Engineer: The binder covers a largely helical surface of a bacterial DUF4442 domain-containing protein, where hydrophobic side chains lie among lysines and arginines.

The target is: MRKNLKIYNRLASLPFGRQIFSFIVCRIAPYFSTIKPQIQELKPGYAQVTIKKRRKVTNHLNTVHAIAMCNMAELAGGMMTDASVPDKSRWIPVGMTVEYLKKAKTDLTAVASGDNIEWNTEGDKKVPVEVKDTEGNLVFRAEITMNVRLA

The starting 90-residue minibinder is: QTLEEKKNEAFLAVYYYPDSDDDEDFERLLQALEEDLKAMIIKLKEQIAELEEQIENEEDEEELEDLEDDHEFVREELAKAQAILKHLQQ

Predicted structure:
Amino acid sequence: MRKNLKIYNRLASLPFGRQIFSFIVCRIAPYFSTIKPQIQELKPGYAQVTIKKRRKVTNHLNTVHAIAMCNMAELAGGMMTDASVPDKSRWIPVGMTVEYLKKAKTDLTAVASGDNIEWNTEGDKKVPVEVKDTEGNLVFRAEITMNVRLA
Amino acid sequence: QTLEEKKNEAFLAVYYYPDSDDDEDFERLLQALEEDLKAMIIKLKEQIAELEEQIENEEDEEELEDLEDDHEFVREELAKAQAILKHLQQ
Repeated sequence: MRKNLKIYNRLASLPFGRQIFSFIVCRIAPYFSTIKPQIQELKPGYAQVTIKKRRKVTNHLNTVHAIAMCNMAELAGGMMTDASVPDKSRWIPVGMTVEYLKKAKTDLTAVASGDNIEWNTEGDKKVPVEVKDTEGNLVFRAEITMNVRLA
Repeated sequence: QTLEEKKNEAFLAVYYYPDSDDDEDFERLLQALEEDLKAMIIKLKEQIAELEEQIENEEDEEELEDLEDDHEFVREELAKAQAILKHLQQ
């Protein structure tokens, strides 16, 4: 089992466990803290990250900033990839394409899904991340290219 | 080593904890989190004080609404950090 997934699983059963895990992730990778993310779910092939709409993540038109959505998408995609690769495997993001589909006027939820990804082979994996508003509208979509190296 | 291999090695260090006993790693993370929470609480209290001063001096209704939203958010973050710290110290 991957180390970050083990830590998540130990914490998720405790009071404030998801908040503690989110703080730990932002301590290790402090740039993610700029969006104040909450990792709501983490398991092999799946990650869910939320952010609140607030002034410091919005553009001058009072919608969530495009780069804040990129930030949460990379967090969700990276956490899902790390939870999904085989033990002793290594991975790195090597690219990301994004589409801005609708103005983001609410709190947001990013979901990374690995349903169609084969993690037991080396090479580039295309990790999809979808970002939805509180009404369930898809506002942003990313495809992250993750290079996986097996032990 | 290829450039690709060097990139992969450097990046993995950011996403992995040091190799050690998993239980010792977890305890170290909780101890470091406790220290970070103490520093964060101080900073959040400073941010609240700054926001309260800005709110007192702001006359534009639209900017005042934004400041009040920030103030409520930072107060919620402080409450979460304080609750977590209390939990870790019991």

Analyst: Every structure and binding outcome here is computed, not measured.

Engineer: How does the binder's Met40Tyr mutation in helix 2 fare?

Analyst: Met40 rests against target Phe23. Predicted affinity is about unchanged, so the start remains the running best. The pose shifts, but tyrosine keeps that contact, perhaps filling the same role.

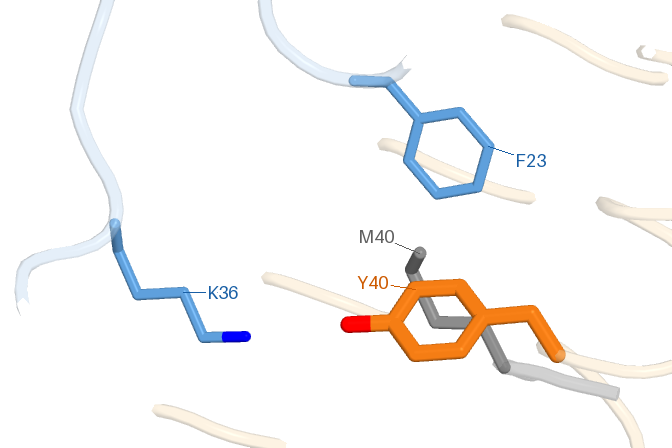
Met40Tyr near target Phe23 and Lys36, with the old side chain gray, the new orange and target residues blue. Only one of the repeated predictions is pictured each time, with dashes for its possible hydrogen bonds; the discussion ignores those that don't recur across predictions.

Engineer: What about Asn8Tyr, Phe73Gly and Glu77Lys?

Analyst: Asn8 in helix 1 grazes target Ile92 and Arg149. In helix 3, Phe73 meets target Lys36, Lys52 and Arg54, while Glu77 brushes Phe23. The trio is expected to reduce affinity and is dropped. No reliable pose emerges; losing the ring or adding positive charge could be responsible.

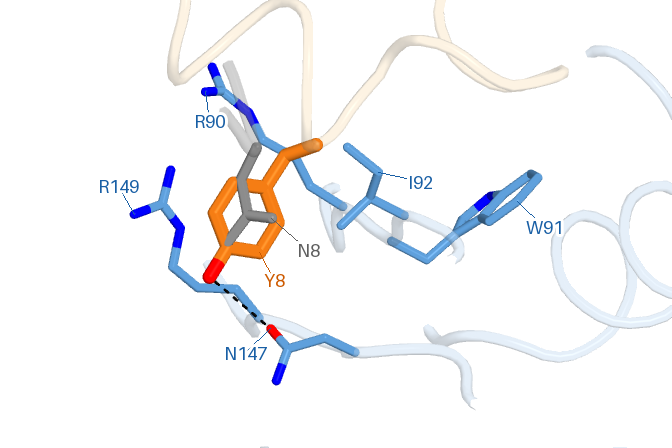
Asn8Tyr near target Trp91, Ile92 and Arg149.

Engineer: And Val14Ala, Tyr17Glu and Glu77Asp?

Analyst: Loop residue Tyr17 contacts target Lys3 and Ile7; Val14 and Glu77 skim target Ile28 and Phe23, respectively. Expected affinity holds level, so none is kept. Positions 14 and 17 lack steady contacts, possibly offset by Asp77's salt bridge to target Lys36.

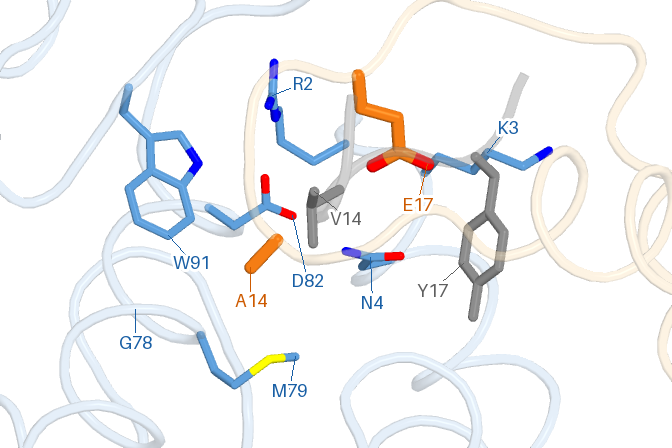
Tyr17Glu and Val14Ala near target Lys3 and Asn4, with the old binder overlaid on the new pose.

Engineer: What do Phe26Met, Ala32Leu and Glu77Met do?

Analyst: Phe26 in helix 2 lies against target Arg10 and Leu11; Ala32 grazes target Arg27, and Glu77 Phe23. Little affinity change is predicted, and the start stays. Met26 reaches target Lys6, Leu32 has no steady partner, and Met77 meets target Ile20 and Phe23, suggesting an even trade.

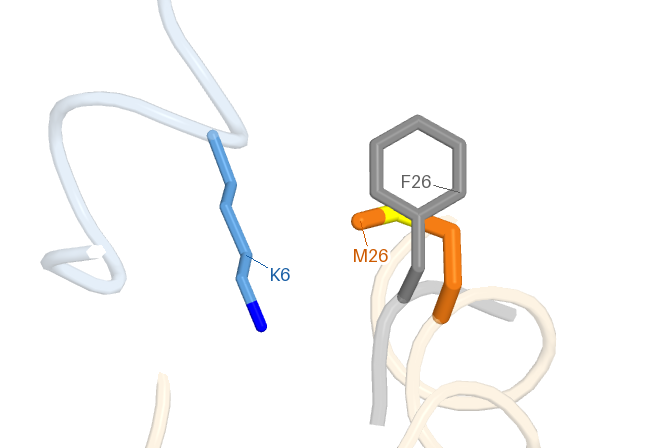
Phe26Met beside target Lys6, with the old binder overlaid on the new pose.

Engineer: Leu12Ala alone?

Analyst: Leu12 in helix 1 contacts target Arg90. Modelled affinity is similar, so leucine stays. Alanine only brushes target Ile92, suggesting the original contact contributes little.

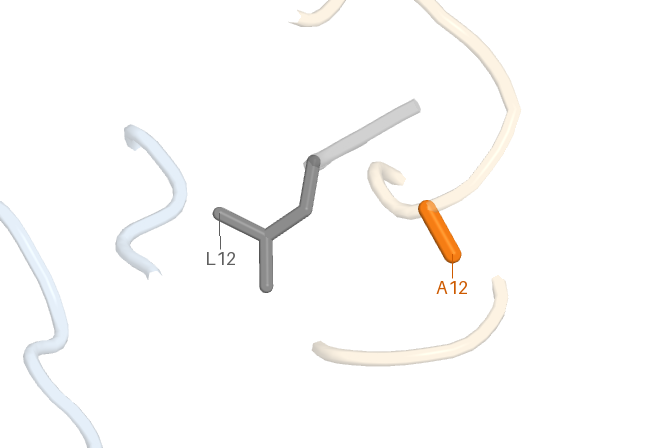
Leu12Ala, with the old binder overlaid on the new pose.

Engineer: And Asn8His?

Analyst: Asn8 lightly touches target Ile92 and Arg149. The mutation is expected to leave affinity much the same and is set aside. Histidine contacts target Arg90 through Ile92 and hydrogen-bonds to Trp91's backbone; the contacts don't explain the flat result.

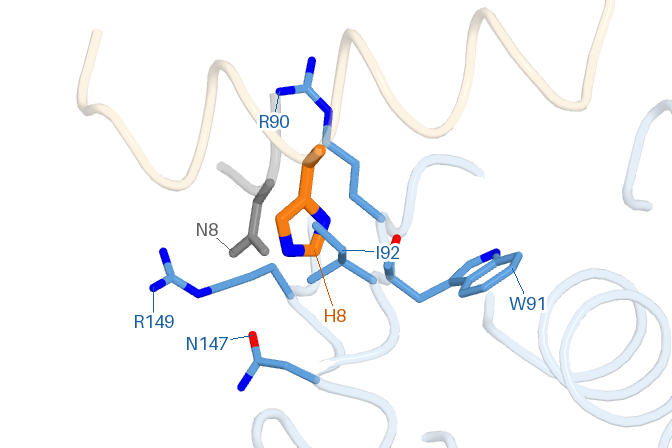
Asn8His near target Arg90, Trp91 and Ile92.

Engineer: How about Leu30Phe, Asp70Ser and Ala83Ile?

Analyst: Leu30 in helix 2 has no steady partner. In helix 3, Asp70 forms a salt bridge with target Arg55, and Ala83 meets target Phe16. Reduced affinity is expected, so all are dropped. The pose is uncertain; lost charge pairing or added bulk might contribute.

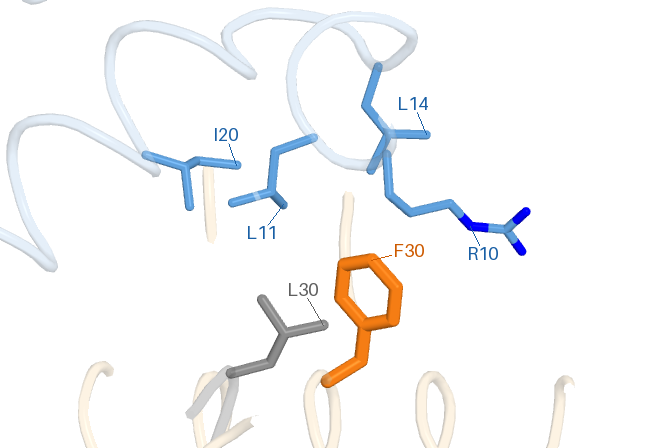
Leu30Phe near target Leu11, Leu14 and Ile20.

Engineer: What happens with Leu12Lys, Tyr17Glu and Met40Tyr?

Analyst: On the target, Leu12 contacts Arg90, Tyr17 contacts Lys3 and Ile7, and Met40 contacts Phe23. This combination is expected to enhance affinity and becomes the running best. Lys12 disengages, Glu17 grazes target Lys3, and Tyr40 adds a hydrogen bond to target Lys36. Since Met40Tyr alone is neutral, the benefit probably depends on the accompanying mutations and shifted pose.

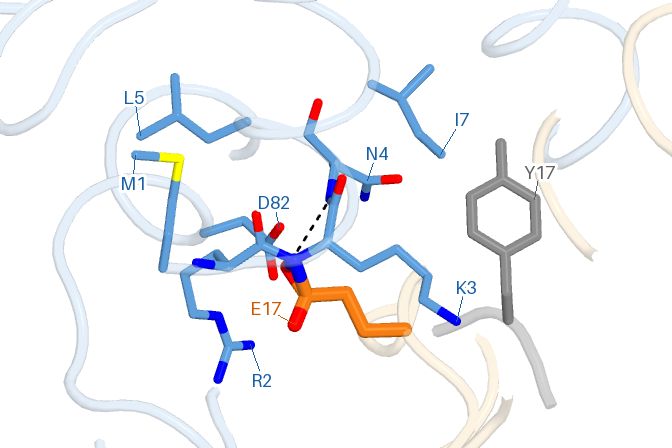
Tyr17Glu near target Lys3, Asn4 and Ile7.

Engineer: From there, Phe11His, Asp36Ser and Glu63Asp?

Analyst: Phe11 in helix 1 now lacks steady contact. Asp36 in helix 2 touches target Phe23 and pairs with Arg27; Glu63 in helix 3 pairs with target Arg55. The set is expected to reduce affinity sharply and is discarded. Without a dependable pose, disrupted salt bridges are only a plausible cause.

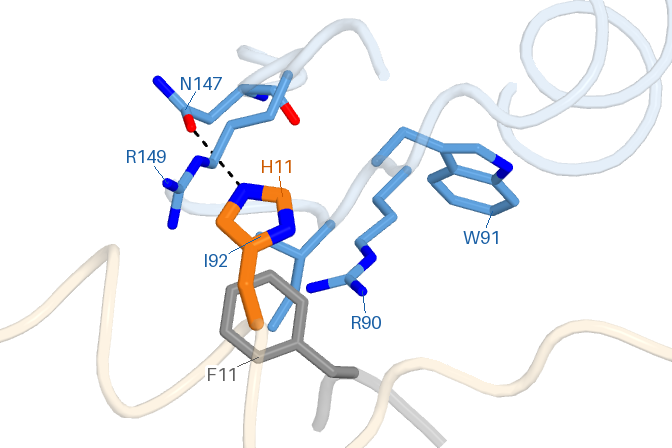
Phe11His near target Arg90, Trp91 and Ile92.

Engineer: And Lys12Leu, Asp25Tyr and Lys80Asp?

Analyst: Lys12 has no steady partner, Asp25 in helix 2 pairs with target Lys3, and Lys80 in helix 3 skims target Gln38. Together they are expected to enhance affinity greatly, giving a new running best. The pose shifts: restored Leu12 meets target Ile28, Tyr25 lies against and hydrogen-bonds to target Lys3, and Asp80 brushes target Lys36. Binder Tyr15 gains hydrogen bonds to target Lys3 and Asn4. Better packing and less positive charge may both help.

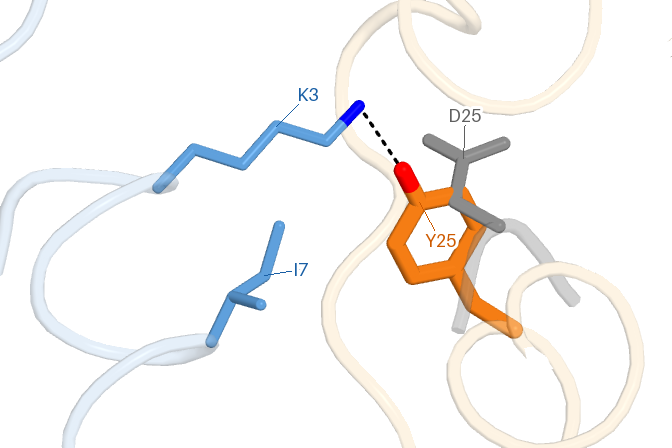
Asp25Tyr beside target Lys3 and Ile7.

Engineer: What of Phe26Leu, Asp36Tyr and Asp69Glu?

Analyst: Phe26 contacts target Arg10 and Leu11, and Asp36 pairs with target Arg27. Asp69 in helix 3 pairs with target Arg55 and touches Lys56. Predicted affinity hardly moves, so none carries forward. On the target, Leu26 retains Arg10, Glu69 retains Arg55, and Tyr36 covers Phe23 and Arg27, perhaps compensating for the lost salt bridge.

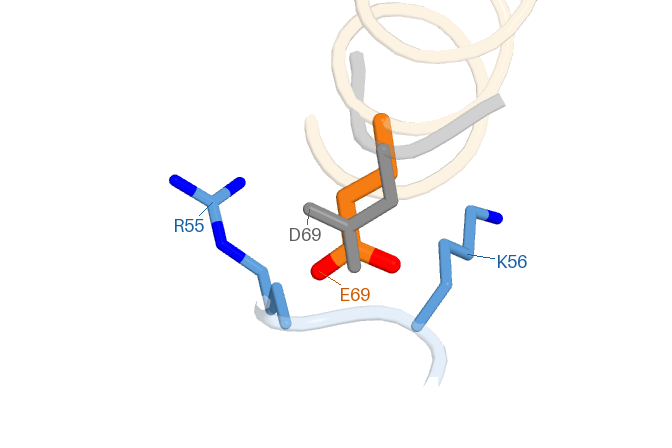
Asp69Glu beside target Arg55 and Lys56.

Engineer: Leu37Thr by itself?

Analyst: Leu37 in helix 2 rests on target Phe23. This mutation is expected to enhance affinity and joins the running best. Threonine keeps the contact, and binder Ala81 now reaches the same ring, possibly because the smaller side chain makes room.

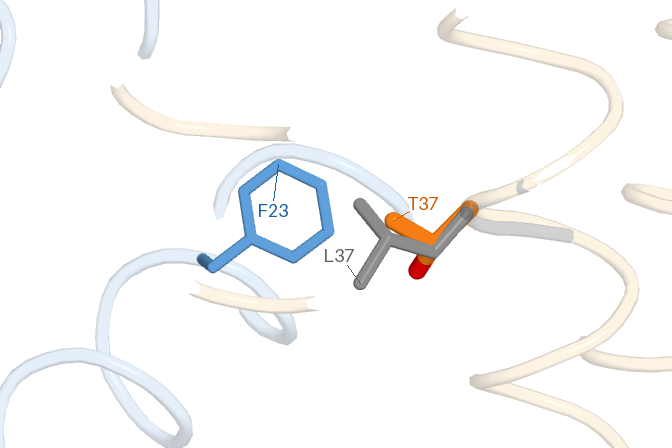
Leu37Thr beside target Phe23.

Engineer: How do Leu12Ile, Leu30Tyr and Ala83Ile compare?

Analyst: The original residues touch target Ile28, Leu11 (faintly) and Phe16, respectively. Affinity is expected to stay level, leaving the running best in place. Each keeps its partner, Tyr30 more fully, suggesting these sites tolerate some reshaping.

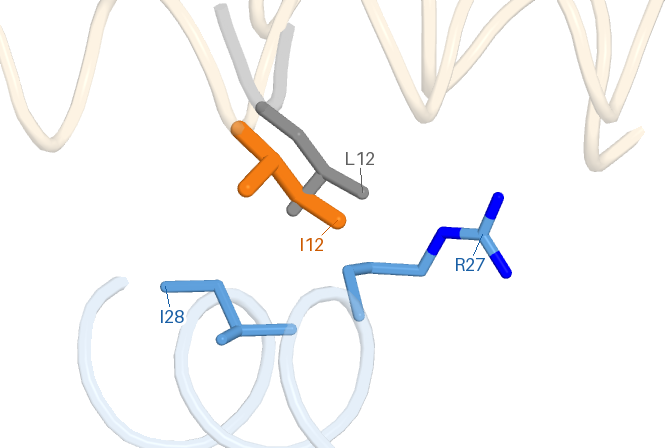
Leu12Ile near target Arg27 and Ile28.

Engineer: And a trial with Ser20Glu, Asp36Tyr and Ala83Thr?

Analyst: Loop residue Ser20 lacks steady contact, Asp36 pairs with target Arg27, and Ala83 meets target Phe16. A large reduction in affinity is expected, so these are dropped. Glu20 stays unengaged, Tyr36 lies against target Arg27, Thr83 loses its contact, and binder Tyr15 loses its hydrogen bonds to target Lys3 and Asn4. Asp36Tyr also appears in a neutral trial, so the missing salt bridge alone seems an insufficient explanation.

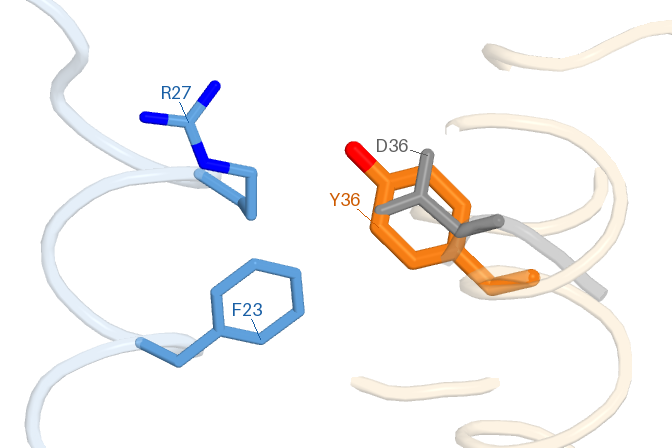
Asp36Tyr beside target Phe23 and Arg27.

Engineer: What about Tyr40His, Ala83Thr and His87Met?

Analyst: Tyr40 contacts target Phe23 and Arg27; Ala83 and His87, in helix 3, contact target Phe16. These mutations are expected to reduce affinity and are not kept. His40 hydrogen-bonds to target Arg27 but leaves Phe23, Met87 spans target Phe16, Gln19 and Ile20, and Thr83 again disengages. Polar threonine may suit that hydrophobic spot poorly, though no trial isolates it.

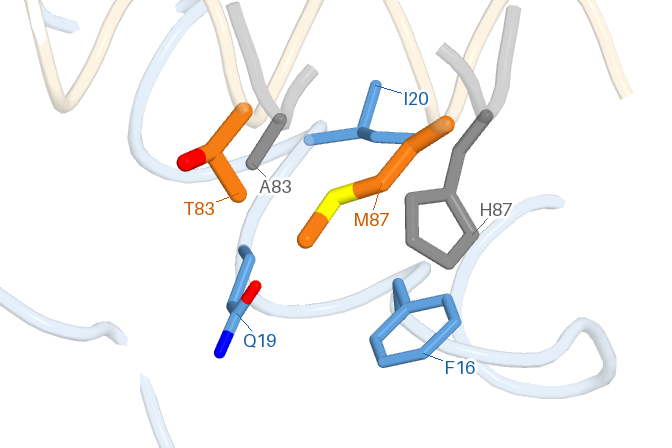
His87Met and Ala83Thr near target Phe16, Gln19 and Ile20.

Engineer: Which design ranks highest overall?

Analyst: The one carrying Tyr17Glu, Asp25Tyr, Leu37Thr, Met40Tyr and Lys80Asp, with a confidently modelled interface and far better predicted affinity than the start: QTLEEKKNEAFLAVYYEPDSDDDEYFERLLQALEEDTKAYIIKLKEQIAELEEQIENEEDEEELEDLEDDHEFVREELADAQAILKHLQQ

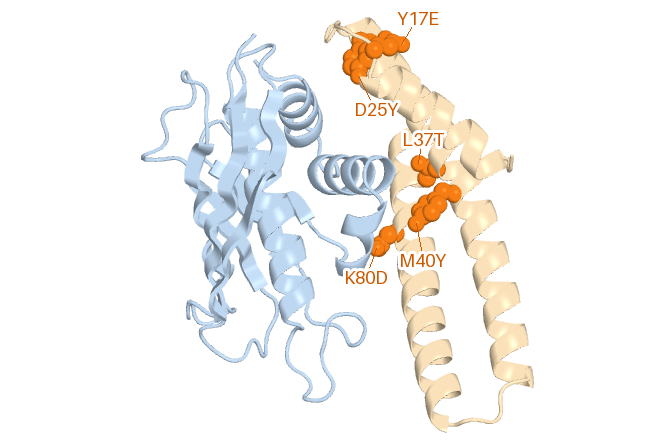
The final complex, with the target pale blue, the binder pale orange and side chains differing from the start as orange spheres.

Engineer: What does this target want from a binder?

Analyst: The predictions favor a largely hydrophobic center: binder Leu33, Thr37, Tyr40, Ala81 and Ile84 around target Phe23, with alanine or isoleucine at position 83 against target Phe16. Alongside, binder Leu12 covers target Ile28, while Tyr15 and Tyr25 offer packing and hydrogen bonds around target Lys3. Only the preference for threonine over leucine at 37 is an isolated gain.

They also favor acids facing the basic rim, with binder Asp23, Asp36, Asp69 and Asp70 pairing with target Arg10, Arg27, Arg55 and Lys56, and binder Glu77 and Asp80 with target Lys36. More tentatively, because these mutations come in groups, they disfavor replacing rim acids with serine or lysine, removing the ring at 73, and placing histidine at 40 or threonine at 83.